User: What chemical problem does this site on a PqqD family protein from a Euryarchaeota archaeon pose?

Advisor: It mixes greasy side chains with charged ones, so a binder must cover the former while accommodating the latter. All structures and outcomes here are computed, with no experiment behind them.

User: The target is: MMILETLPTRKSVDWSMTDDGLVIIFQEKQFGRIEEKMAEIFRAPTIVRRPLDQMNSELWRLMDGTKSLAEIIAEMDYMFAEAIAPVTERVSKSISQFVEQGLAVIVRENEEVFWNTNPMSG

The starting minibinder is: QRMSRAGRRRNRRRLLARRAELIRMIADKEEVMRIEPKGSPEYEQAFSLVVLRKVELMDVLAQLQ

Here is the predicted structure of the unmutated complex.
């Protein structure tokens, strides 16, 4: 079945955790060619911090390439119960947003994850 | 079960709208998969979204029964 054979997996992006266990993702801004030139001229920061809430932090951590979509849904349901109801809809939407933002991908069960999904050291 | 008639109708309309949206979004990404080379970044992103949206669609359809 599709949800037993597919593994939502973080891409190789920079991220860390706070002492409270919340995830912060660091992304390079996506500028067009005009905005890129303006950023260089004004020395604008090109890295954006994206802090995640508690539920998305746990979801992000589970997407390490070792768990199927079904397993992730079951674990999120266990951890958050009514707070994430309806769990399939909420988890699917959240992972879709990660995928749309270039932060995650679905890996097929028999494919290798050859990139680093671990958080930044320090 | 004390859910109001208005609440049930509002929820059904929400689900029907979401169903239509998911069907369209899946079709859009399946077209990307047809055009883009297998294994390309564009293909893999589209594949990922098709999988996730089909999972949500199955859940919506189950709720509409």
């Amino acid at each position: 079945m599709m949800i037993l054979e597919t593994l939502p997996t973080r891409k190789s992006v920079d991220w860390s955790m706070t002492d409270d266990g919340l995830v912060i993702i660091f992304q390079e801004k996506q500028f067009g060619r005009i905005e890129e030139k303006m950023a260089e001229i004004f020395r604008a920061p090109t890295i954006v911090r994206r802090p995640l809430d508690q539920m998305n932090s746990e979801l992000w951590r589970l997407m390490d390439g070792t768990k199927s979509l079904a397993e992730i849904i079951a674990e999120m349901d266990y951890m958050f119960a009514e707070a994430i109801a309806p769990v399939t809809e909420r988890v699917s939407k959240s992972i879709s947003q990660f995928v749309e933002q270039g932060l995650a991908v679905i890996v097929r069960e028999n494919e290798e994850v050859f990139w680093n999904t671990n958080p930044m050291s320090g | 079960q004390r859910m109001s008639r208005a609440g049930r109708r509002r929820n059904r309309r929400r689900l029907l709208a979401r169903r239509a949206e998911l069907i369209r979004m899946i079709a859009d990404k399946e077209e990307v998969m047809r055009i883009e080379p297998k294994g390309s970044p564009e293909y893999e992103q589209a594949f990922s979204l098709v999988v996730l949206r089909k999972v949500e669609l199955m859940d919506v359809l189950a709720q509409l029964q």

What happens with binder phenylalanine 47 to leucine?

Advisor: Phe47, on the binder's second helix, which forms most of the interface, rests against the target's Ile106 and Arg108. With leucine, computed binding goes down. Leu47 only grazes Arg108, and the salt bridge from binder Glu44 to that arginine disappears. Leucine probably lacks the ring's reach.

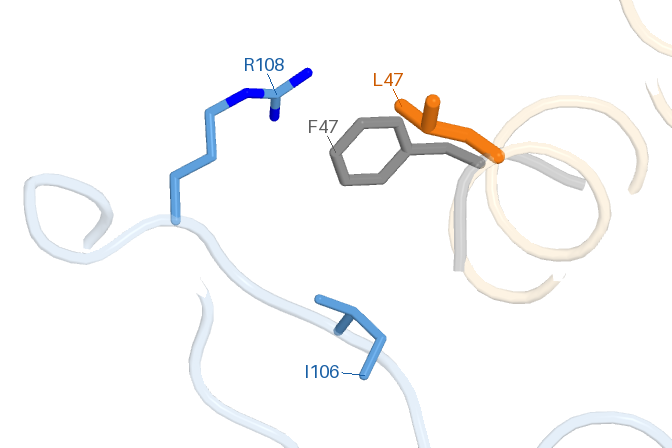
Phenylalanine 47 to leucine beside target Ile106 and Arg108, with the old side chain gray, the new one orange and target residues blue. Dashes in these pictures mark polar contacts in a single prediction; the discussion ignores those that don't recur across predictions.

User: What about valine 51 to tryptophan?

Advisor: Val51, a turn further along, touches the target's Met2 and Thr6. The variant is a far poorer predicted binder. Trp51 keeps only Thr6, and binder residues 47, 52 and 55 lose hydrophobic contacts, suggesting that the bulky ring props the helix away.

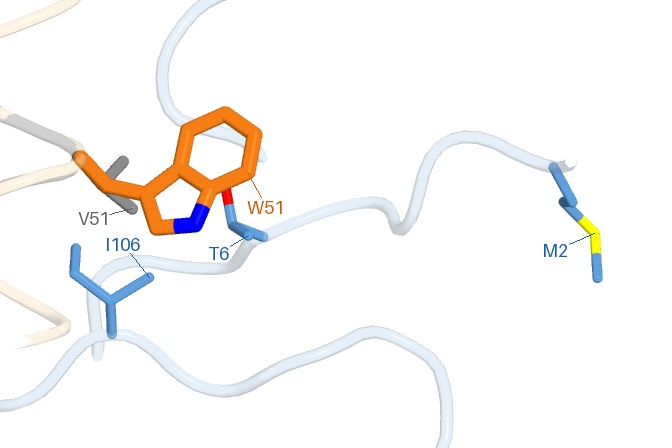
Valine 51 to tryptophan, with target Met2, Thr6 and Ile106.

User: And valine 55 to alanine?

Advisor: Val55 sits against the target's Ile3 and Leu69. Computed binding stays about level. Ala55 merely brushes target Leu69, Thr88 and Ser92, so valine's extra packing seems to contribute little.

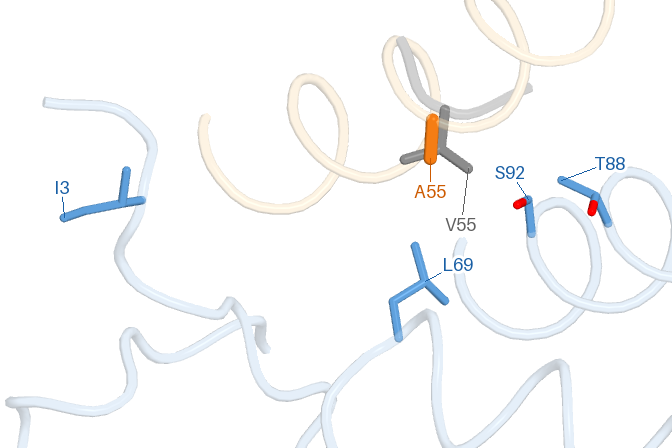
Valine 55 to alanine, with target Ile3, Leu69, Thr88 and Ser92.

User: How does phenylalanine 47 to methionine fare?

Advisor: It replaces the ring lying on target Ile106 and Arg108, and is inferior by the score. Met47 scarcely reaches Ile106, and binder Glu44 loses its salt bridge. A flexible chain apparently cannot stand in for a flat face.

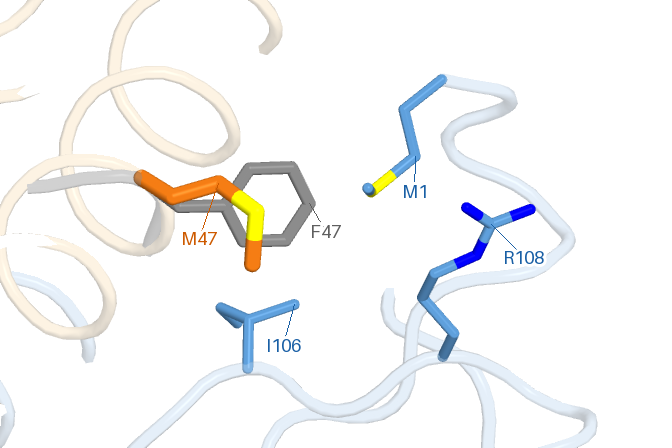
Phenylalanine 47 to methionine, with target Met1, Ile106 and Arg108.

User: And phenylalanine 47 to glutamine?

Advisor: With an amide replacing that same ring, computed binding drops. Gln47 makes no lasting contact, and the Glu44 bridge breaks again. A polar group is probably poor cover for the target's Ile106.

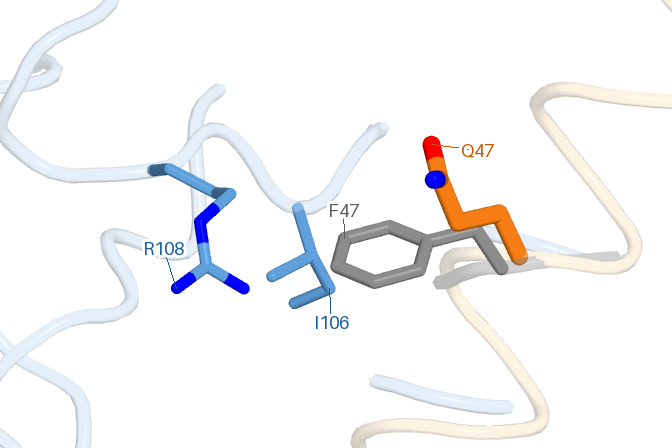
Phenylalanine 47 to glutamine, with target Ile106 and Arg108.

User: What does glutamate 56 to serine do?

Advisor: Glu56 leans on the target's Lys93, close to the like charge of its Glu89. The result is comparable by the score. Ser56 hydrogen-bonds to Glu89, as a salt bridge forms between that glutamate and binder Arg18. Losing the Lys93 contact may offset these gains.

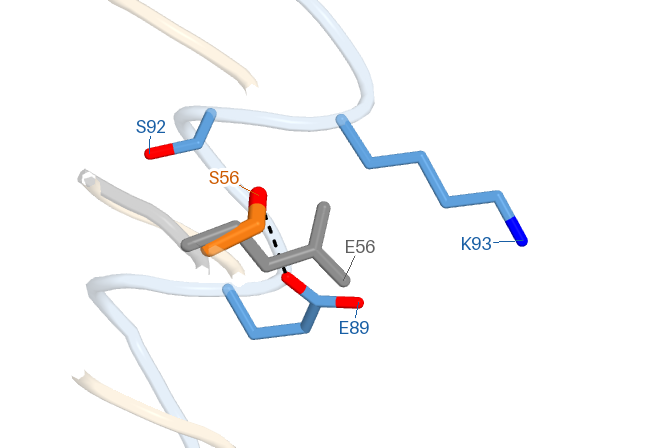
Glutamate 56 to serine, with target Glu89, Ser92 and Lys93.

User: What about valine 55 to isoleucine?

Advisor: This enlarges the side chain meeting target Ile3 and Leu69, and gives a poorer predicted binder. Ile55 keeps both partners, but binder Glu44 loses its bridge and Val51 leaves target Met2. Since alanine is tolerated, space may be limited, with extra bulk shifting the helix.

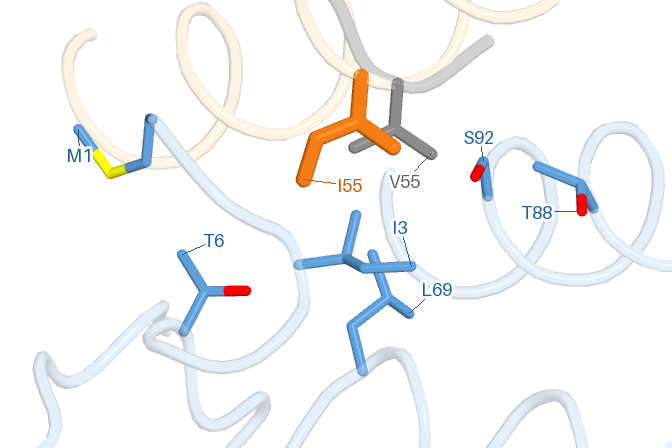
Valine 55 to isoleucine, with target Met1, Ile3, Thr6, Leu69, Thr88 and Ser92.

User: And phenylalanine 47 to tryptophan?

Advisor: A larger ring replaces the one on target Ile106 and Arg108, and computed binding holds roughly steady. Trp47 retains both contacts. An aromatic face likely suits this spot, where it can cover isoleucine and lie against arginine's flat, charged end.

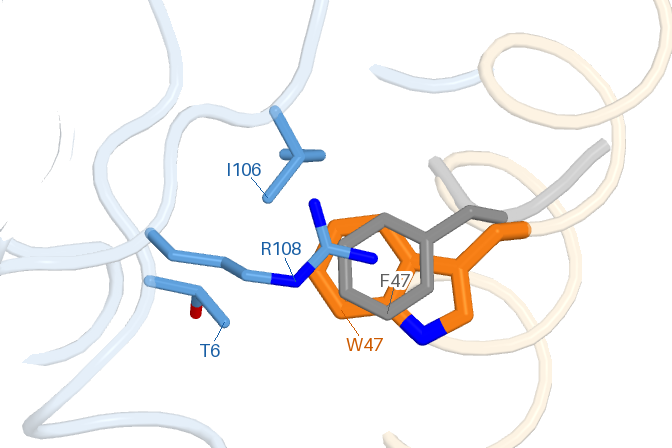
Phenylalanine 47 to tryptophan, with target Thr6, Ile106 and Arg108.

User: What comes of aspartate 59 to tyrosine?

Advisor: Asp59, late in the second helix, touches the target's Thr88 near its similarly charged Glu89. The variant is about equal by the score. Tyr59 spreads over target Pro86, Thr88 and Glu89, and the contacts do not explain why this brings no gain.

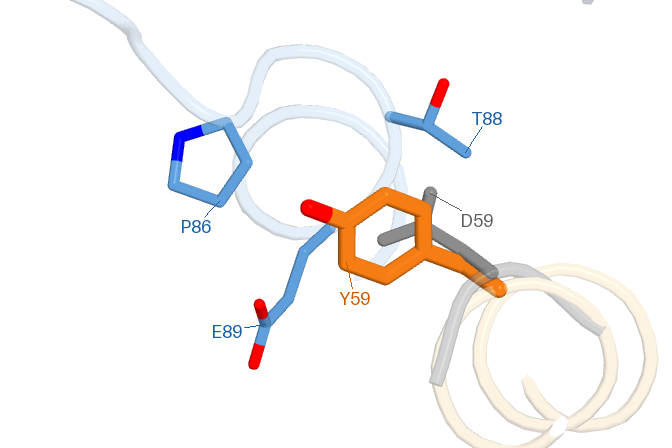
Aspartate 59 to tyrosine, with target Pro86, Thr88 and Glu89.

User: And serine 48 to leucine?

Advisor: Ser48 nestles against the target's Val99 and Ile106, hydrogen-bonding to the latter's backbone. Computed binding falls sharply. No reliable bound arrangement emerges, so new contacts cannot be described. Leucine has no hydroxyl and is probably too big for the gap.

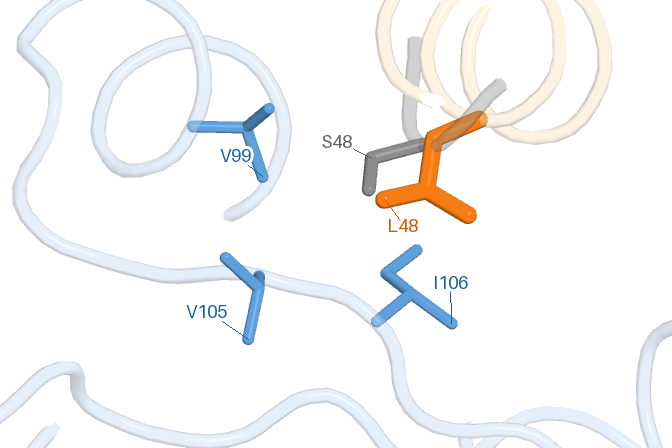
Serine 48 to leucine, with target Val99, Val105 and Ile106.

User: What about leucine 49 to lysine?

Advisor: Leu49 lies across the target's Ser96, Val99 and Glu100. The variant is far inferior by the score. Lys49 forms a salt bridge with Glu100, but leaves Ser96 and Val99, while binder Arg53 loses its own bridge to Glu100. The substitution seems to sacrifice packing just to exchange one ion pair for another.

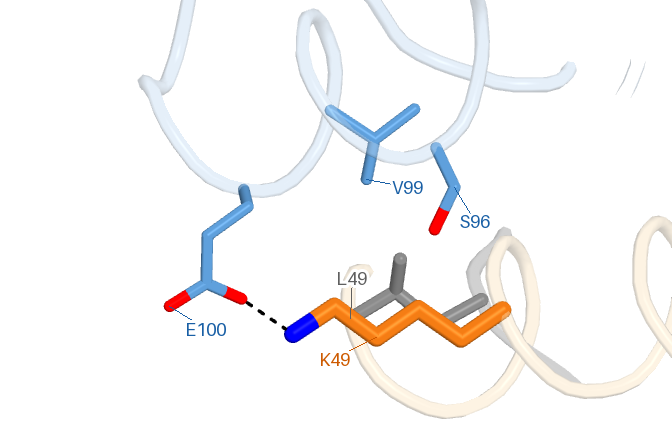
Leucine 49 to lysine, with target Ser96, Val99 and Glu100.

User: And phenylalanine 47 to tyrosine?

Advisor: This adds a hydroxyl to the ring on target Ile106 and Arg108. Computed binding goes up, and the variant becomes the running best. Tyr47 keeps both partners. Binder Val55 gains target Leu4 and binder Met58 gains Ile3, while Val51 leaves Met2 and Thr6. No hydrogen bond from the hydroxyl appears, so the benefit may come from a subtle reseating of the helix.

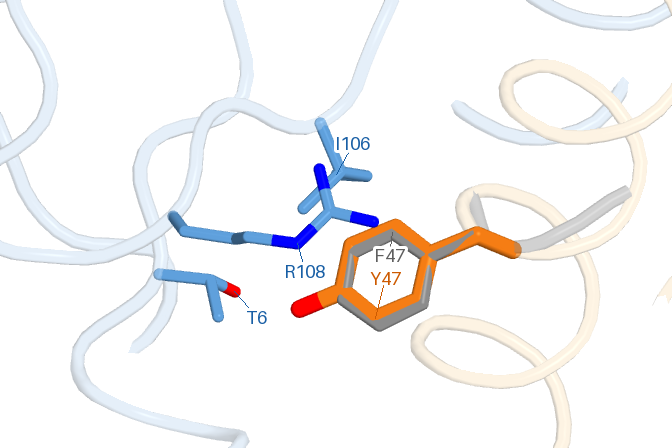
Phenylalanine 47 to tyrosine, with target Thr6, Ile106 and Arg108.

User: From there, what does tyrosine 47 to asparagine do?

Advisor: Tyr47 covers target Ile106 and Arg108, and replacing it yields a poorer predicted binder than the running best. Asn47 has no stable partner. The Glu44 bridge and the newly gained contacts vanish, though binder Val51 regains its earlier ones. Again, the ring seems to matter.

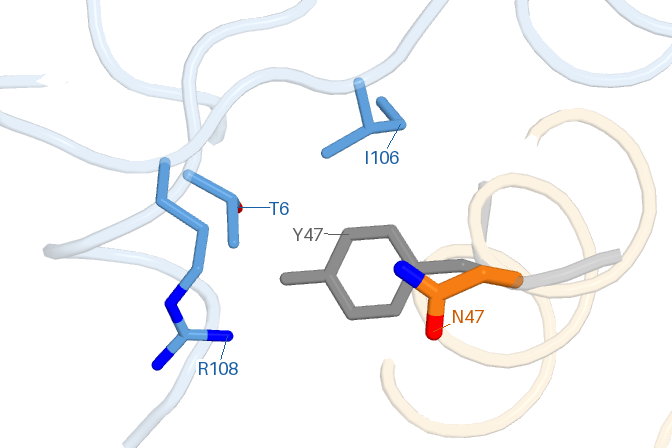
Tyrosine 47 to asparagine, with target Thr6, Ile106 and Arg108.

User: What about alanine 17 to arginine?

Advisor: Ala17, on the binder's first helix, has no persistent contact with the target. Computed binding is essentially unchanged. Arg17 finds no partner either, presumably being too distant.

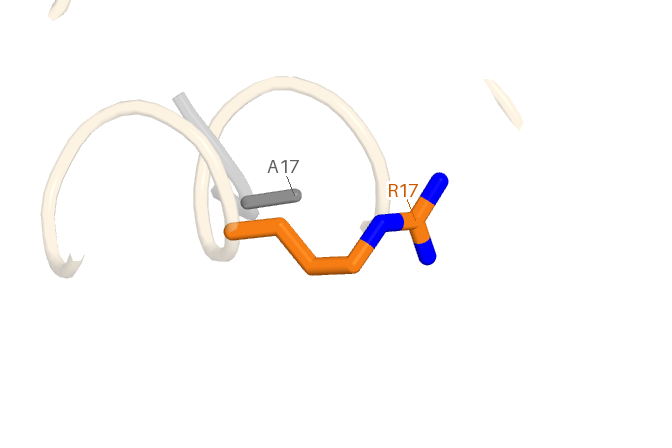
Alanine 17 to arginine, with no target residue near enough to draw.

User: And arginine 14 to glutamine?

Advisor: Arg14, on the same helix, just brushes the target's Glu89. The variant is similar by the score. Gln14 loses that contact, which was probably too marginal to matter.

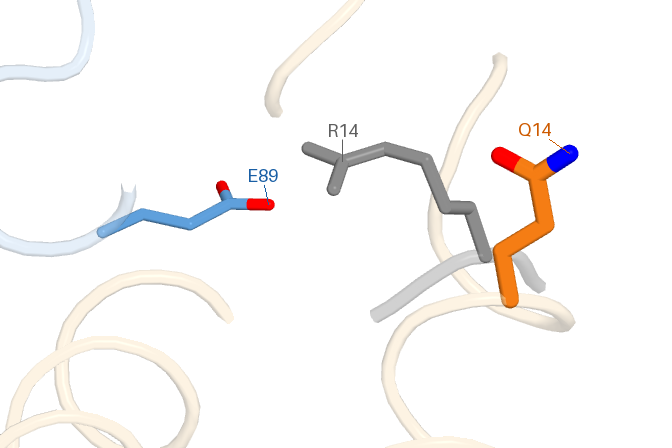
Arginine 14 to glutamine, with target Glu89.

User: How does aspartate 59 to serine fare?

Advisor: In the running best, Asp59 rests on the target's Thr88. Serine makes a better predicted binder and is kept. Ser59 touches both Thr88 and Glu89. Binder Leu52 gains target Val99, and binder Val55 and Glu56 engage Ser92, the latter through a backbone hydrogen bond, though Met58 leaves Ile3. Tyrosine also removes the charge, without benefit in the starting design, so serine's small size may help the helix settle.

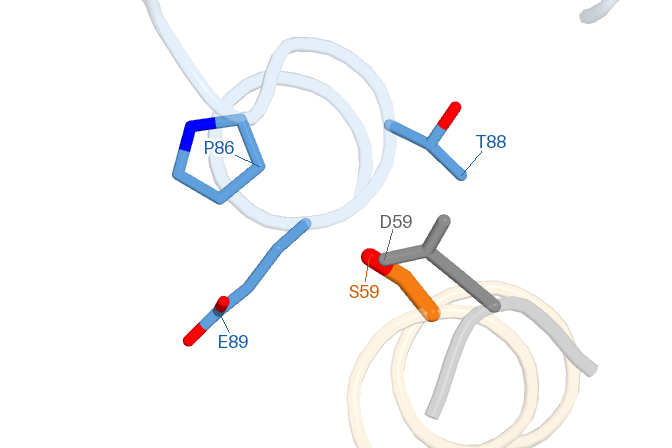
Aspartate 59 to serine, with target Pro86, Thr88 and Glu89.

User: Which design is best overall?

Advisor: The one carrying phenylalanine 47 to tyrosine and aspartate 59 to serine. It is superior to the start by the score, with a confidently predicted interface.

Its sequence is: QRMSRAGRRRNRRRLLARRAELIRMIADKEEVMRIEPKGSPEYEQAYSLVVLRKVELMSVLAQLQ

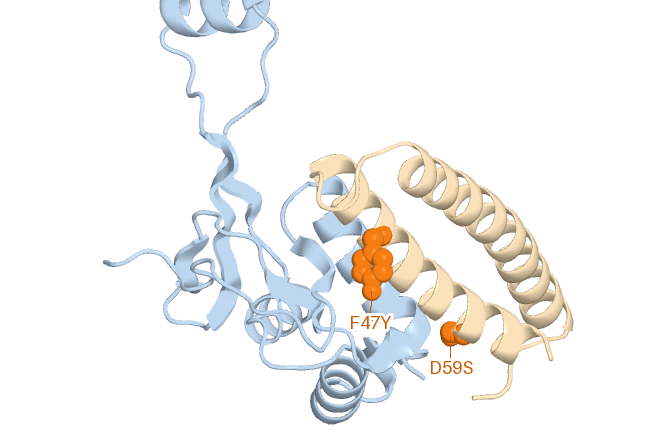
The final complex, with the target pale blue, the binder pale orange and side chains that differ from the start as orange spheres.

User: What does this target want from a binder?

Advisor: The predictions favor a closely seated helix. It carries an aromatic ring at 47, preferably tyrosine, over target Ile106 and Arg108, a small serine at 48 bonding to Ile106's backbone, and leucine at 49 covering Val99. Compact side chains suit 51 and 55, and a small neutral one suits 59, beside target Glu89. Binder Leu52 fills the patch around target Leu69 and Ile95, while binder Glu44 and Arg53 pair with Arg108 and Glu100, though no step substitutes these three.

The predictions argue against nonaromatic residues at 47, added bulk at 48, 51 or 55, and trading the hydrophobic packing at 49 for a charge.